Acidic and basic side chains lie among small hydrophobic patches at this site on a STAS domain-containing protein from Alphaproteobacteria. A binder has to cover the hydrophobic parts while finding partners for the polar groups it takes out of water, across a surface made mostly of strands and loops.

The target sequence is: MTVRLVDGVTIVLEGQCEIDDADPLLRHLLAAPHATVDWRLCQGAHTAIIQILLASKAVVHGLPDSIFLQRNVAPLVKKAQD

The starting antibody Fv is: VH: EVQLVESGGGLVQPGGSLRLSCAASGFTLSDYIMHWVRQAPGKGLEWVGWIRERSGRTDYADSVKGRFTISADTSKNTAYLQMNSLRAEDTAVYYCARPSFDSDYWGQGTLVTVSS VL: DIQMTQSPSSLSASVGDRVTITCRASQDIDFGLAWYQQKPGKAPKLLIYSGDHLQSGVPSRFSGSGSGTDFTLTISSLQPEDFATYYCQQDYNNRLTFGQGTKVEIK

The two are predicted to dock like this:
Amino acid sequence: MTVRLVDGVTIVLEGQCEIDDADPLLRHLLAAPHATVDWRLCQGAHTAIIQILLASKAVVHGLPDSIFLQRNVAPLVKKAQD
Amino acid sequence: EVQLVESGGGLVQPGGSLRLSCAASGFTLSDYIMHWVRQAPGKGLEWVGWIRERSGRTDYADSVKGRFTISADTSKNTAYLQMNSLRAEDTAVYYCARPSFDSDYWGQGTLVTVSS
Amino acid sequence: DIQMTQSPSSLSASVGDRVTITCRASQDIDFGLAWYQQKPGKAPKLLIYSGDHLQSGVPSRFSGSGSGTDFTLTISSLQPEDFATYYCQQDYNNRLTFGQGTKVEIK
Repeated sequence: MTVRLVDGVTIVLEGQCEIDDADPLLRHLLAAPHATVDWRLCQGAHTAIIQILLASKAVVHGLPDSIFLQRNVAPLVKKAQD
Repeated sequence: EVQLVESGGGLVQPGGSLRLSCAASGFTLSDYIMHWVRQAPGKGLEWVGWIRERSGRTDYADSVKGRFTISADTSKNTAYLQMNSLRAEDTAVYYCARPSFDSDYWGQGTLVTVSS
Repeated sequence: DIQMTQSPSSLSASVGDRVTITCRASQDIDFGLAWYQQKPGKAPKLLIYSGDHLQSGVPSRFSGSGSGTDFTLTISSLQPEDFATYYCQQDYNNRLTFGQGTKVEIK
């Protein structure tokens, strides 16, 4: 699975997270509103995924496994946490 | 109860090969990244590599790349470390681990001694 | 790879002392740092994750602080069971790296 809730405390984003992953991500954030999002294995994310992370002000862990996400998305997600 | 049990350590000559096993119980190994970490006697911890079995992805420390291979068998819920072209500096206790920033499990380690 | 430098390499302290161990990363790792305790003949045990989050079951005398490149583990009142070696470890990326360790000895 590309989006998983692990041990009730961590949401893992892995591989290519597509539009169909948006609903599972949102459900996991609702079920575990204080969960950290570990995206160290995330190689890509549809705009819907990024919008959910921004809107939820999700706390992310680590560096995503994509230069595009590192350069263009991570700064926005981390700023939204503020 | 989550457990990780390493086995297969022993004495081997330089240039030899050895395969270590990491038997996991209490969780499905293919749901996680599995790591190998080693510790030479009296020294610090050194990351060796990881496997994400479900995606087939692996990565290795530069000190072992090309000599060590990590694999997994989901039917046995077990990860493996194949060590080839062993050197004296590979002498260490080898741990398998699920080291997560909020969920941490380690085995008790297995000793590999590389000596003439 | 991201280099982790711990200080000091060893220290001696008495029961009840406040102990501080520092760790510096070679680049900004945000909060991607963990602290481990290891006793002789045992596997490492996670104490602190994400720089300052206390792992379940770890006594509150342990605390972590810092972000970016400079991190600190503090033991507010050293106990006899705290005699161990402590490691910092970055998990900002998937290529984990450890500090060289700090041996804490009870006087």

Every structure and binding outcome described here is computed, and none is measured. Antibody residues are marked HC (heavy chain) or LC (light chain) and numbered sequentially along each chain; unmarked residues belong to the target. Each mutant is built on, and compared with, the best design so far, called the baseline.

## HC position 32

What does HC Tyr32Leu do in CDR-H1, where the tyrosine rests against Val6 on a target strand?

Predicted affinity falls sharply, and the starting design stays the baseline. The model cannot place this mutant reliably, so there are no new contacts to read. Leucine is hydrophobic too, but it may lack the reach and flat face needed here.

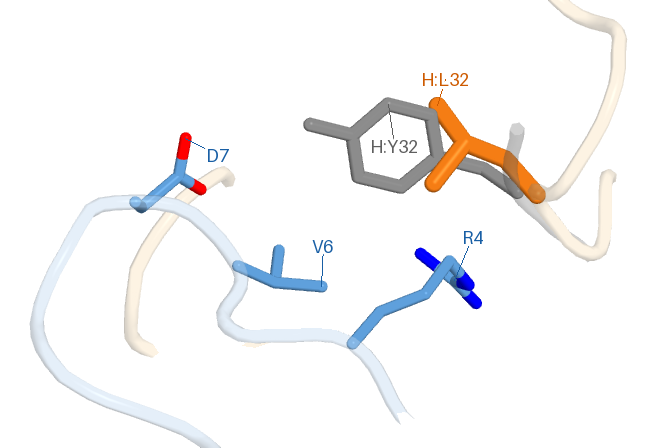
HC Tyr32Leu, laid onto the baseline pose near Arg4, Val6 and Asp7, with the old side chain gray, the new one orange and target residues blue. Throughout, dashed lines are the polar contacts of just the one model drawn; the text counts only contacts that most of the models share.

## LC position 91

In CDR-L3, LC Asp91 hydrogen-bonds to Arg40 and His61 through its backbone, and to His61 through its side chain. How does LC Asp91Phe fare?

It is far less likely to bind, by the model, and is set aside. No dependable pose emerges. A bulky ring that cannot replace the carboxylate's hydrogen bonding probably fits poorly between these polar loop residues.

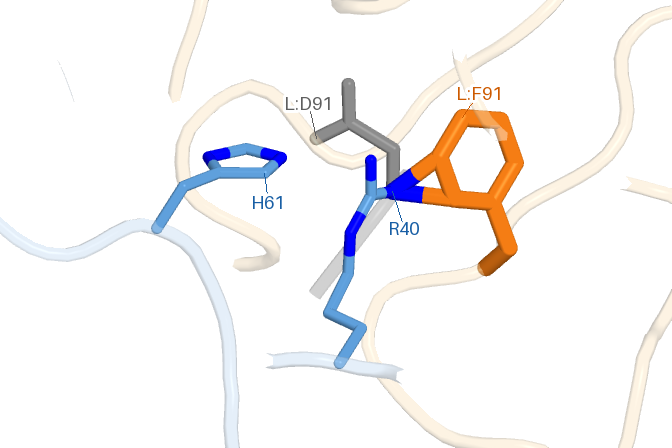
LC Asp91Phe beside Arg40 and His61.

## HC position 103

What follows from HC Ser103His, at a CDR-H3 serine that only grazes Asp7?

Predicted binding is improved, and this mutant becomes the baseline. The histidine lies against Asp7, suggesting that a larger polar side chain fills space beside the acid. The gain comes even though HC Phe101 loses contact with Thr36 and HC Asp102 loses its hydrogen bond to Thr10.

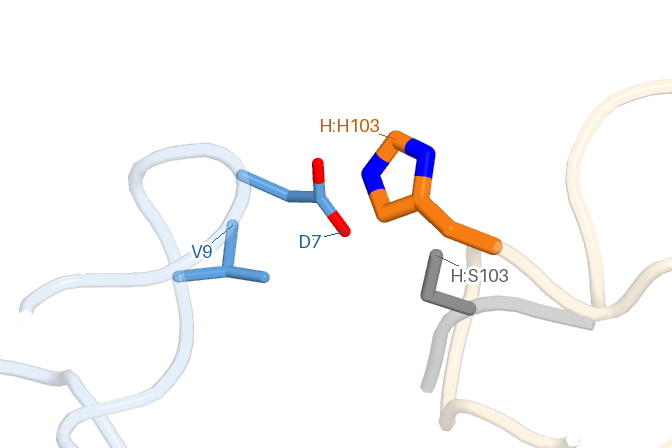
HC Ser103His with Asp7 and Val9.

## HC position 57

HC Arg57, in CDR-H2, forms a salt bridge with Asp65, hydrogen-bonds to the Leu41 backbone and leans on Gln43. What is the effect of HC Arg57Asp?

The mutation is predicted to impair binding severely and is dropped. The model finds no convincing arrangement for the complex. Aspartate is probably too short to reach the arginine's partners, and it would bring negative charge toward Asp65.

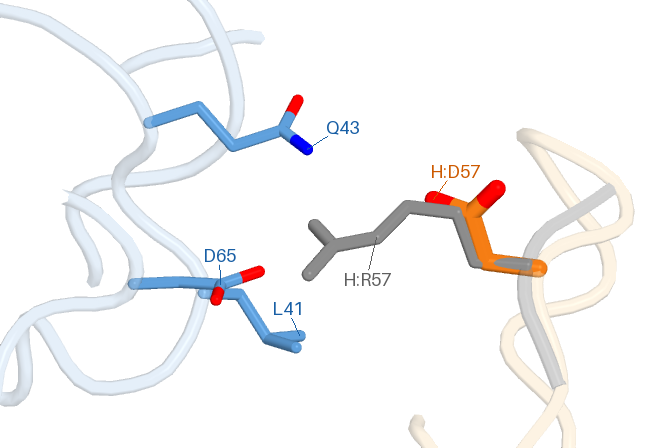
HC Arg57Asp, laid onto the baseline pose near Leu41, Gln43 and Asp65.

## HC position 100 and LC position 31

How does HC Ser100Asp + LC Phe31Tyr compare, given that the serine brushes Asp7 and the phenylalanine, in CDR-L1, sits against Val59?

The pair underperforms badly in silico, so the baseline stands. The antibody shifts on the target: the new aspartate only skims Gln70, the tyrosine only skims Asn72, and HC Trp50 leaves Leu41. Repulsion from Asp7 or a hydroxyl crowding Val59 could be responsible, but the two mutations are not tested apart.

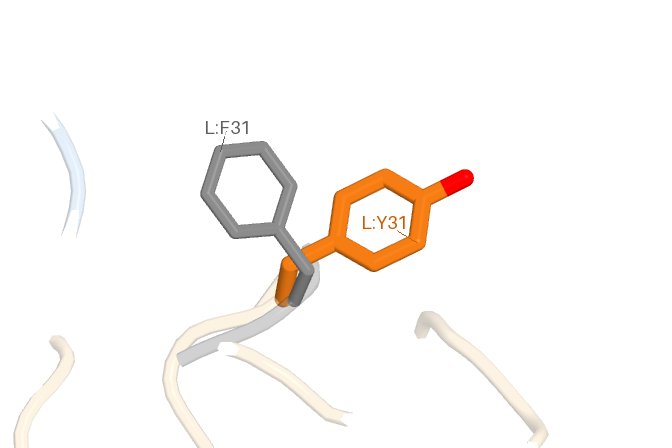
LC Phe31Tyr, with the earlier antibody laid onto the new pose and no target residue near enough to draw.

## HC position 54

HC Arg54, in CDR-H2, makes only glancing contact with Met1. What does HC Arg54Pro change?

Predicted binding is essentially unchanged, and the mutation is not kept. Proline has no consistent contact with the target, while HC Arg57 now also rests on Leu41. The arginine at HC position 54 seems to contribute little in this baseline.

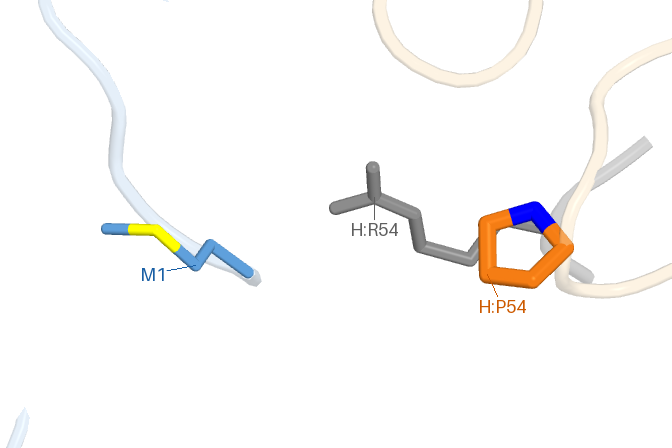
HC Arg54Pro near Met1.

## HC position 52 and LC position 32

What comes of HC Arg52Ser + LC Gly32Asp? The CDR-H2 arginine touches Leu41 and forms a salt bridge with Glu14, but lies close to the like-charged Arg4. The CDR-L1 glycine hardly meets His61.

Predicted affinity rises, and both mutations enter the baseline. HC Ser52 hydrogen-bonds to Glu14, while LC Asp32 sits against His61 and hydrogen-bonds to it and to the Gly62 backbone. Elsewhere, HC Tyr32 reaches Asp7, LC Phe31 leaves Val59, and HC Arg54 settles against Arg4, so a like-charge pairing persists. The added polar contacts may explain the gain, though neither mutation can be credited alone.

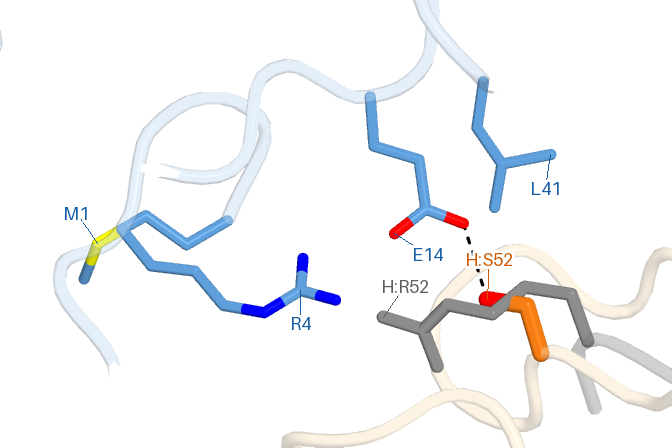
HC Arg52Ser among Met1, Arg4, Glu14 and Leu41.

## LC position 93

What happens with LC Asn93Thr, where the CDR-L3 asparagine is only just in contact with Arg40?

This mutant outperforms the baseline in silico and replaces it. The threonine nestles against Leu63, and the neighboring LC Asn94 gains a hydrogen bond to Arg40. Threonine's methyl-bearing branch plausibly suits the leucine better than an amide does.

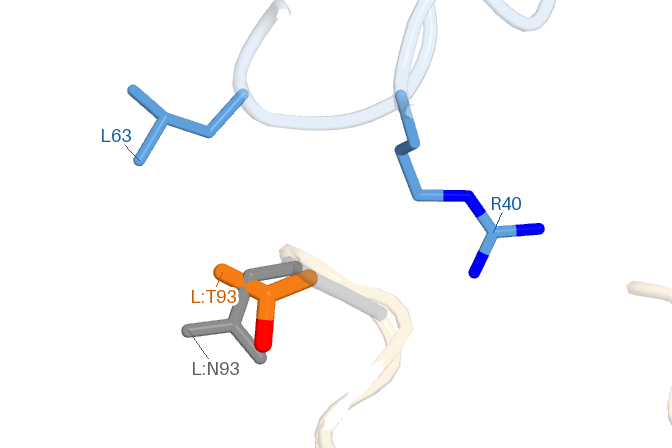
LC Asn93Thr with Arg40 and Leu63.

## LC position 91 again

LC Asp91Glu keeps the charge and adds a methylene to the side chain that hydrogen-bonds to His61. What difference does length make?

Predicted binding is reduced, so aspartate stays. Glutamate preserves the backbone bonds to Arg40 and His61, but its side chain now touches His61 without hydrogen-bonding to it. LC Asn94 also loses its new bond to Arg40. Together with the phenylalanine mutant, this suggests a need for a short, precisely placed hydrogen-bond acceptor.

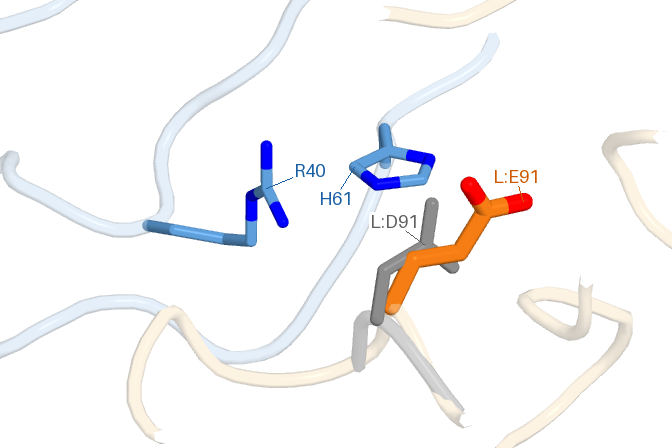
LC Asp91Glu beside Arg40 and His61.

## HC position 101

In CDR-H3, the ring of HC Phe101 covers Thr10, Thr36, Asp38 and His61. How does the model judge HC Phe101Pro?

Predicted affinity holds about level, and the baseline is retained. Proline merely brushes Val9. LC Asp91 gains packing against His61, while LC Asp32 loses its hydrogen bond to that residue. The contacts do not explain why giving up the ring costs so little.

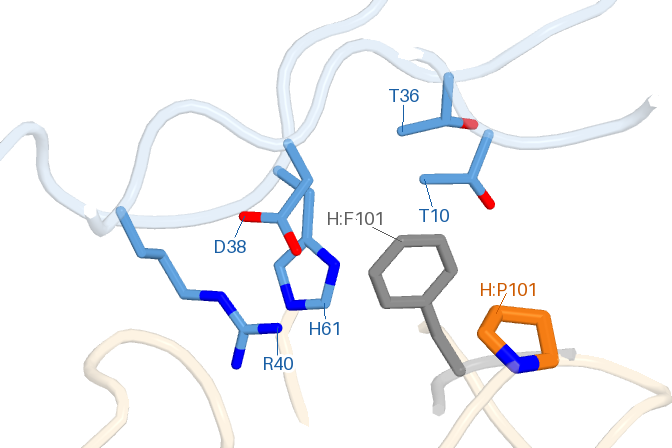
HC Phe101Pro with Thr10, Thr36, Asp38, Arg40 and His61.

## CDR-H3 and LC position 94

What about HC Pro99Phe + HC Phe101Pro + HC Asp102Arg + LC Asn94Leu? Beforehand, HC Pro99 has no regular target contact, HC Phe101 covers the patch just described, HC Asp102 grazes Val9, and LC Asn94 touches and hydrogen-bonds to Arg40.

The combination is predicted to improve binding, and all four mutations are carried forward. HC Pro101 now takes over the contacts with Thr10, Thr36, Asp38 and His61. HC Arg102 lies along Val9 and hydrogen-bonds to Thr36 and the His34 backbone, and LC Leu94 rests on Arg40 and Leu41. HC Phe99 still has no regular partner, HC Arg57 leaves Gln43, and HC His103 eases away from Asp7.

Arginine's reach and leucine's hydrophobic surface are plausible contributors. Proline alone made no difference, so the gain appears to need at least one of the other mutations, but which is unresolved.

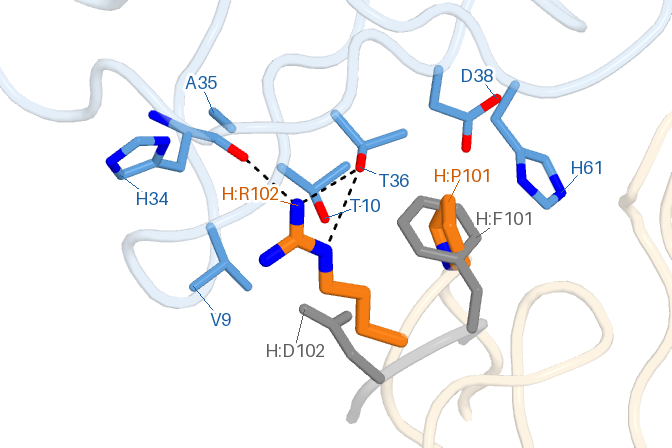
HC Phe101Pro + HC Asp102Arg among Val9, Thr10, His34, Thr36, Asp38 and His61.

## CDR-H1, CDR-H2 and HC position 103

How does HC Asp31Ser + HC Ser52Arg + HC Arg54Ser + HC His103Ser perform? In the baseline, the HC Asp31 backbone bonds to Arg4, HC Ser52 bonds to Glu14, HC Arg54 touches Met1 and Arg4, and HC His103 skims Asp7 and Val9.

The mutant is about as likely to bind, by the model, and is not adopted. HC Ser31 keeps the backbone bond, which needs no particular side chain. HC Arg52 regains Leu41 and the Glu14 salt bridge, along with its closeness to Arg4. HC Ser54 and HC Ser103 only brush Glu14 and Asp7, respectively, and HC Ser55 loses its hold on Glu14. Gains and losses may cancel, but neither HC Ser52 nor HC His103 looks indispensable here.

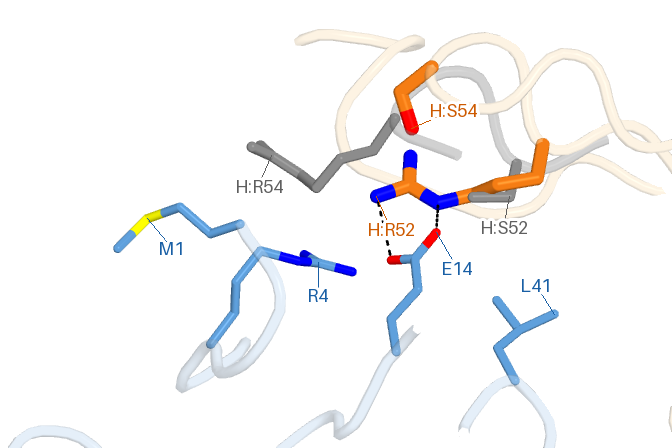
HC Ser52Arg + HC Arg54Ser near Met1, Arg4, Glu14 and Leu41.

## HC position 54 again

HC Arg54 lies against Met1 and the similarly charged Arg4. What does HC Arg54Trp do there?

Predicted binding stays much the same, so arginine remains. Tryptophan touches both residues and hydrogen-bonds to the Met1 backbone, and HC Tyr32 gains a bond to the Asp7 backbone. Since extra bonds and the removal of a like charge bring no clear benefit, this position probably lies at a forgiving edge of the interface.

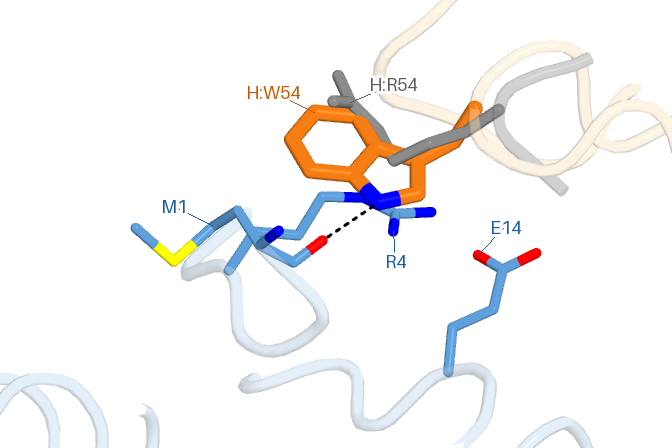
HC Arg54Trp with Met1, Arg4 and Glu14.

## LC position 32

LC Asp32 touches His61 and hydrogen-bonds to it and to the Gly62 backbone. How does LC Asp32Gln compare?

Predicted affinity falls, and the baseline stays. Glutamine keeps the bond to His61 and touches both residues, but no longer bonds to the Gly62 backbone. Its longer side chain may fit awkwardly against this loop.

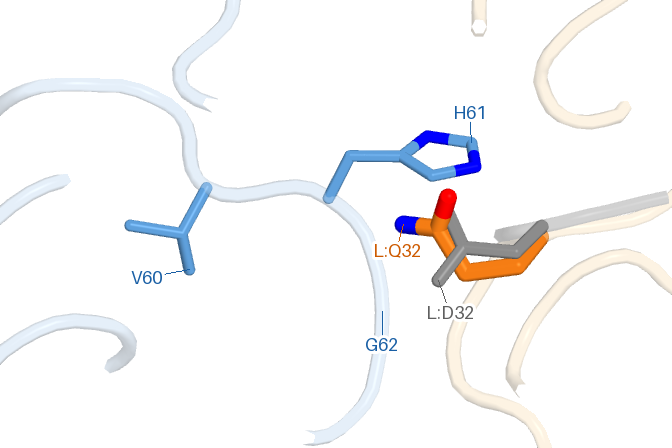
LC Asp32Gln beside Val60, His61 and Gly62.

## LC position 32 again

And what does LC Asp32Ser do to the same aspartate's hold on His61 and Gly62?

The mutant performs on a par with the baseline in silico and is not taken up. Serine scarcely reaches either residue, while LC Phe31 returns to Val59, perhaps in compensation. Because serine gives up the hydrogen bonds at no clear cost, glutamine's drawback is more likely its length than a missing bond.

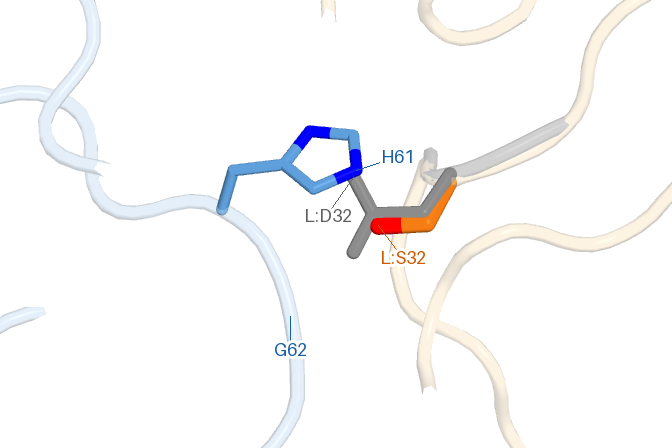
LC Asp32Ser beside His61 and Gly62.

## What this target wants

The best design carries HC Arg52Ser + HC Pro99Phe + HC Phe101Pro + HC Asp102Arg + HC Ser103His + LC Gly32Asp + LC Asn93Thr + LC Asn94Leu. Its predicted binding is greatly improved over the start, and the model is confident of its interface.

Its sequence is: VH: EVQLVESGGGLVQPGGSLRLSCAASGFTLSDYIMHWVRQAPGKGLEWVGWISERSGRTDYADSVKGRFTISADTSKNTAYLQMNSLRAEDTAVYYCARFSPRHDYWGQGTLVTVSS VL: DIQMTQSPSSLSASVGDRVTITCRASQDIDFDLAWYQQKPGKAPKLLIYSGDHLQSGVPSRFSGSGSGTDFTLTISSLQPEDFATYYCQQDYTLRLTFGQGTKVEIK

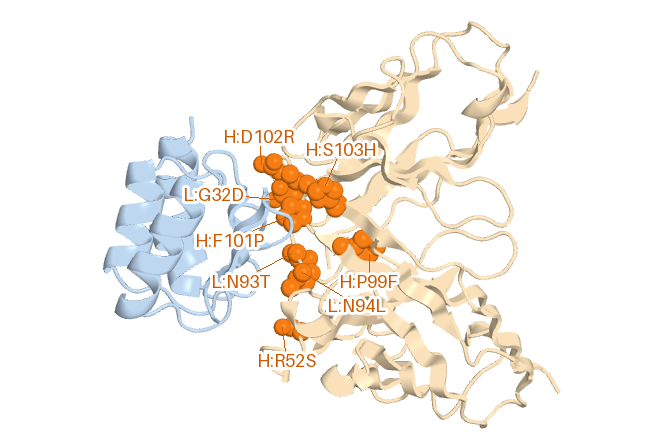
The final complex, with the target pale blue, the antibody pale orange and the side chains that differ from the start shown as orange spheres.

The predictions favor keeping three anchors: tyrosine at HC 32 against Val6 and Asp7, arginine at HC 57 reaching Asp65 and the Leu41 backbone, and aspartate at LC 91 between Arg40 and His61. Salt bridges from HC Arg98 to Asp7 and LC Asp30 to Lys78 also appear in both the starting and final models, though neither is tested by mutation.

Around these, the favored design covers Leu41 with HC Ile33, HC Trp50 and LC Leu94, and Leu63 with LC Tyr92 and LC Thr93. Threonine at LC 93 has the support of a single mutant, whereas HC Pro101, HC Arg102 and LC Leu94 are favored only as part of a set. A short polar side chain suits LC 32, and HC 54 accepts very different residues.

The predictions argue against leucine at HC 32, an acid at HC 57, larger side chains at LC 91, glutamine at LC 32, and the pairing of HC Asp100 with LC Tyr31. Side-chain length and placement seem to matter as much as charge, and added contacts do not always raise predicted affinity.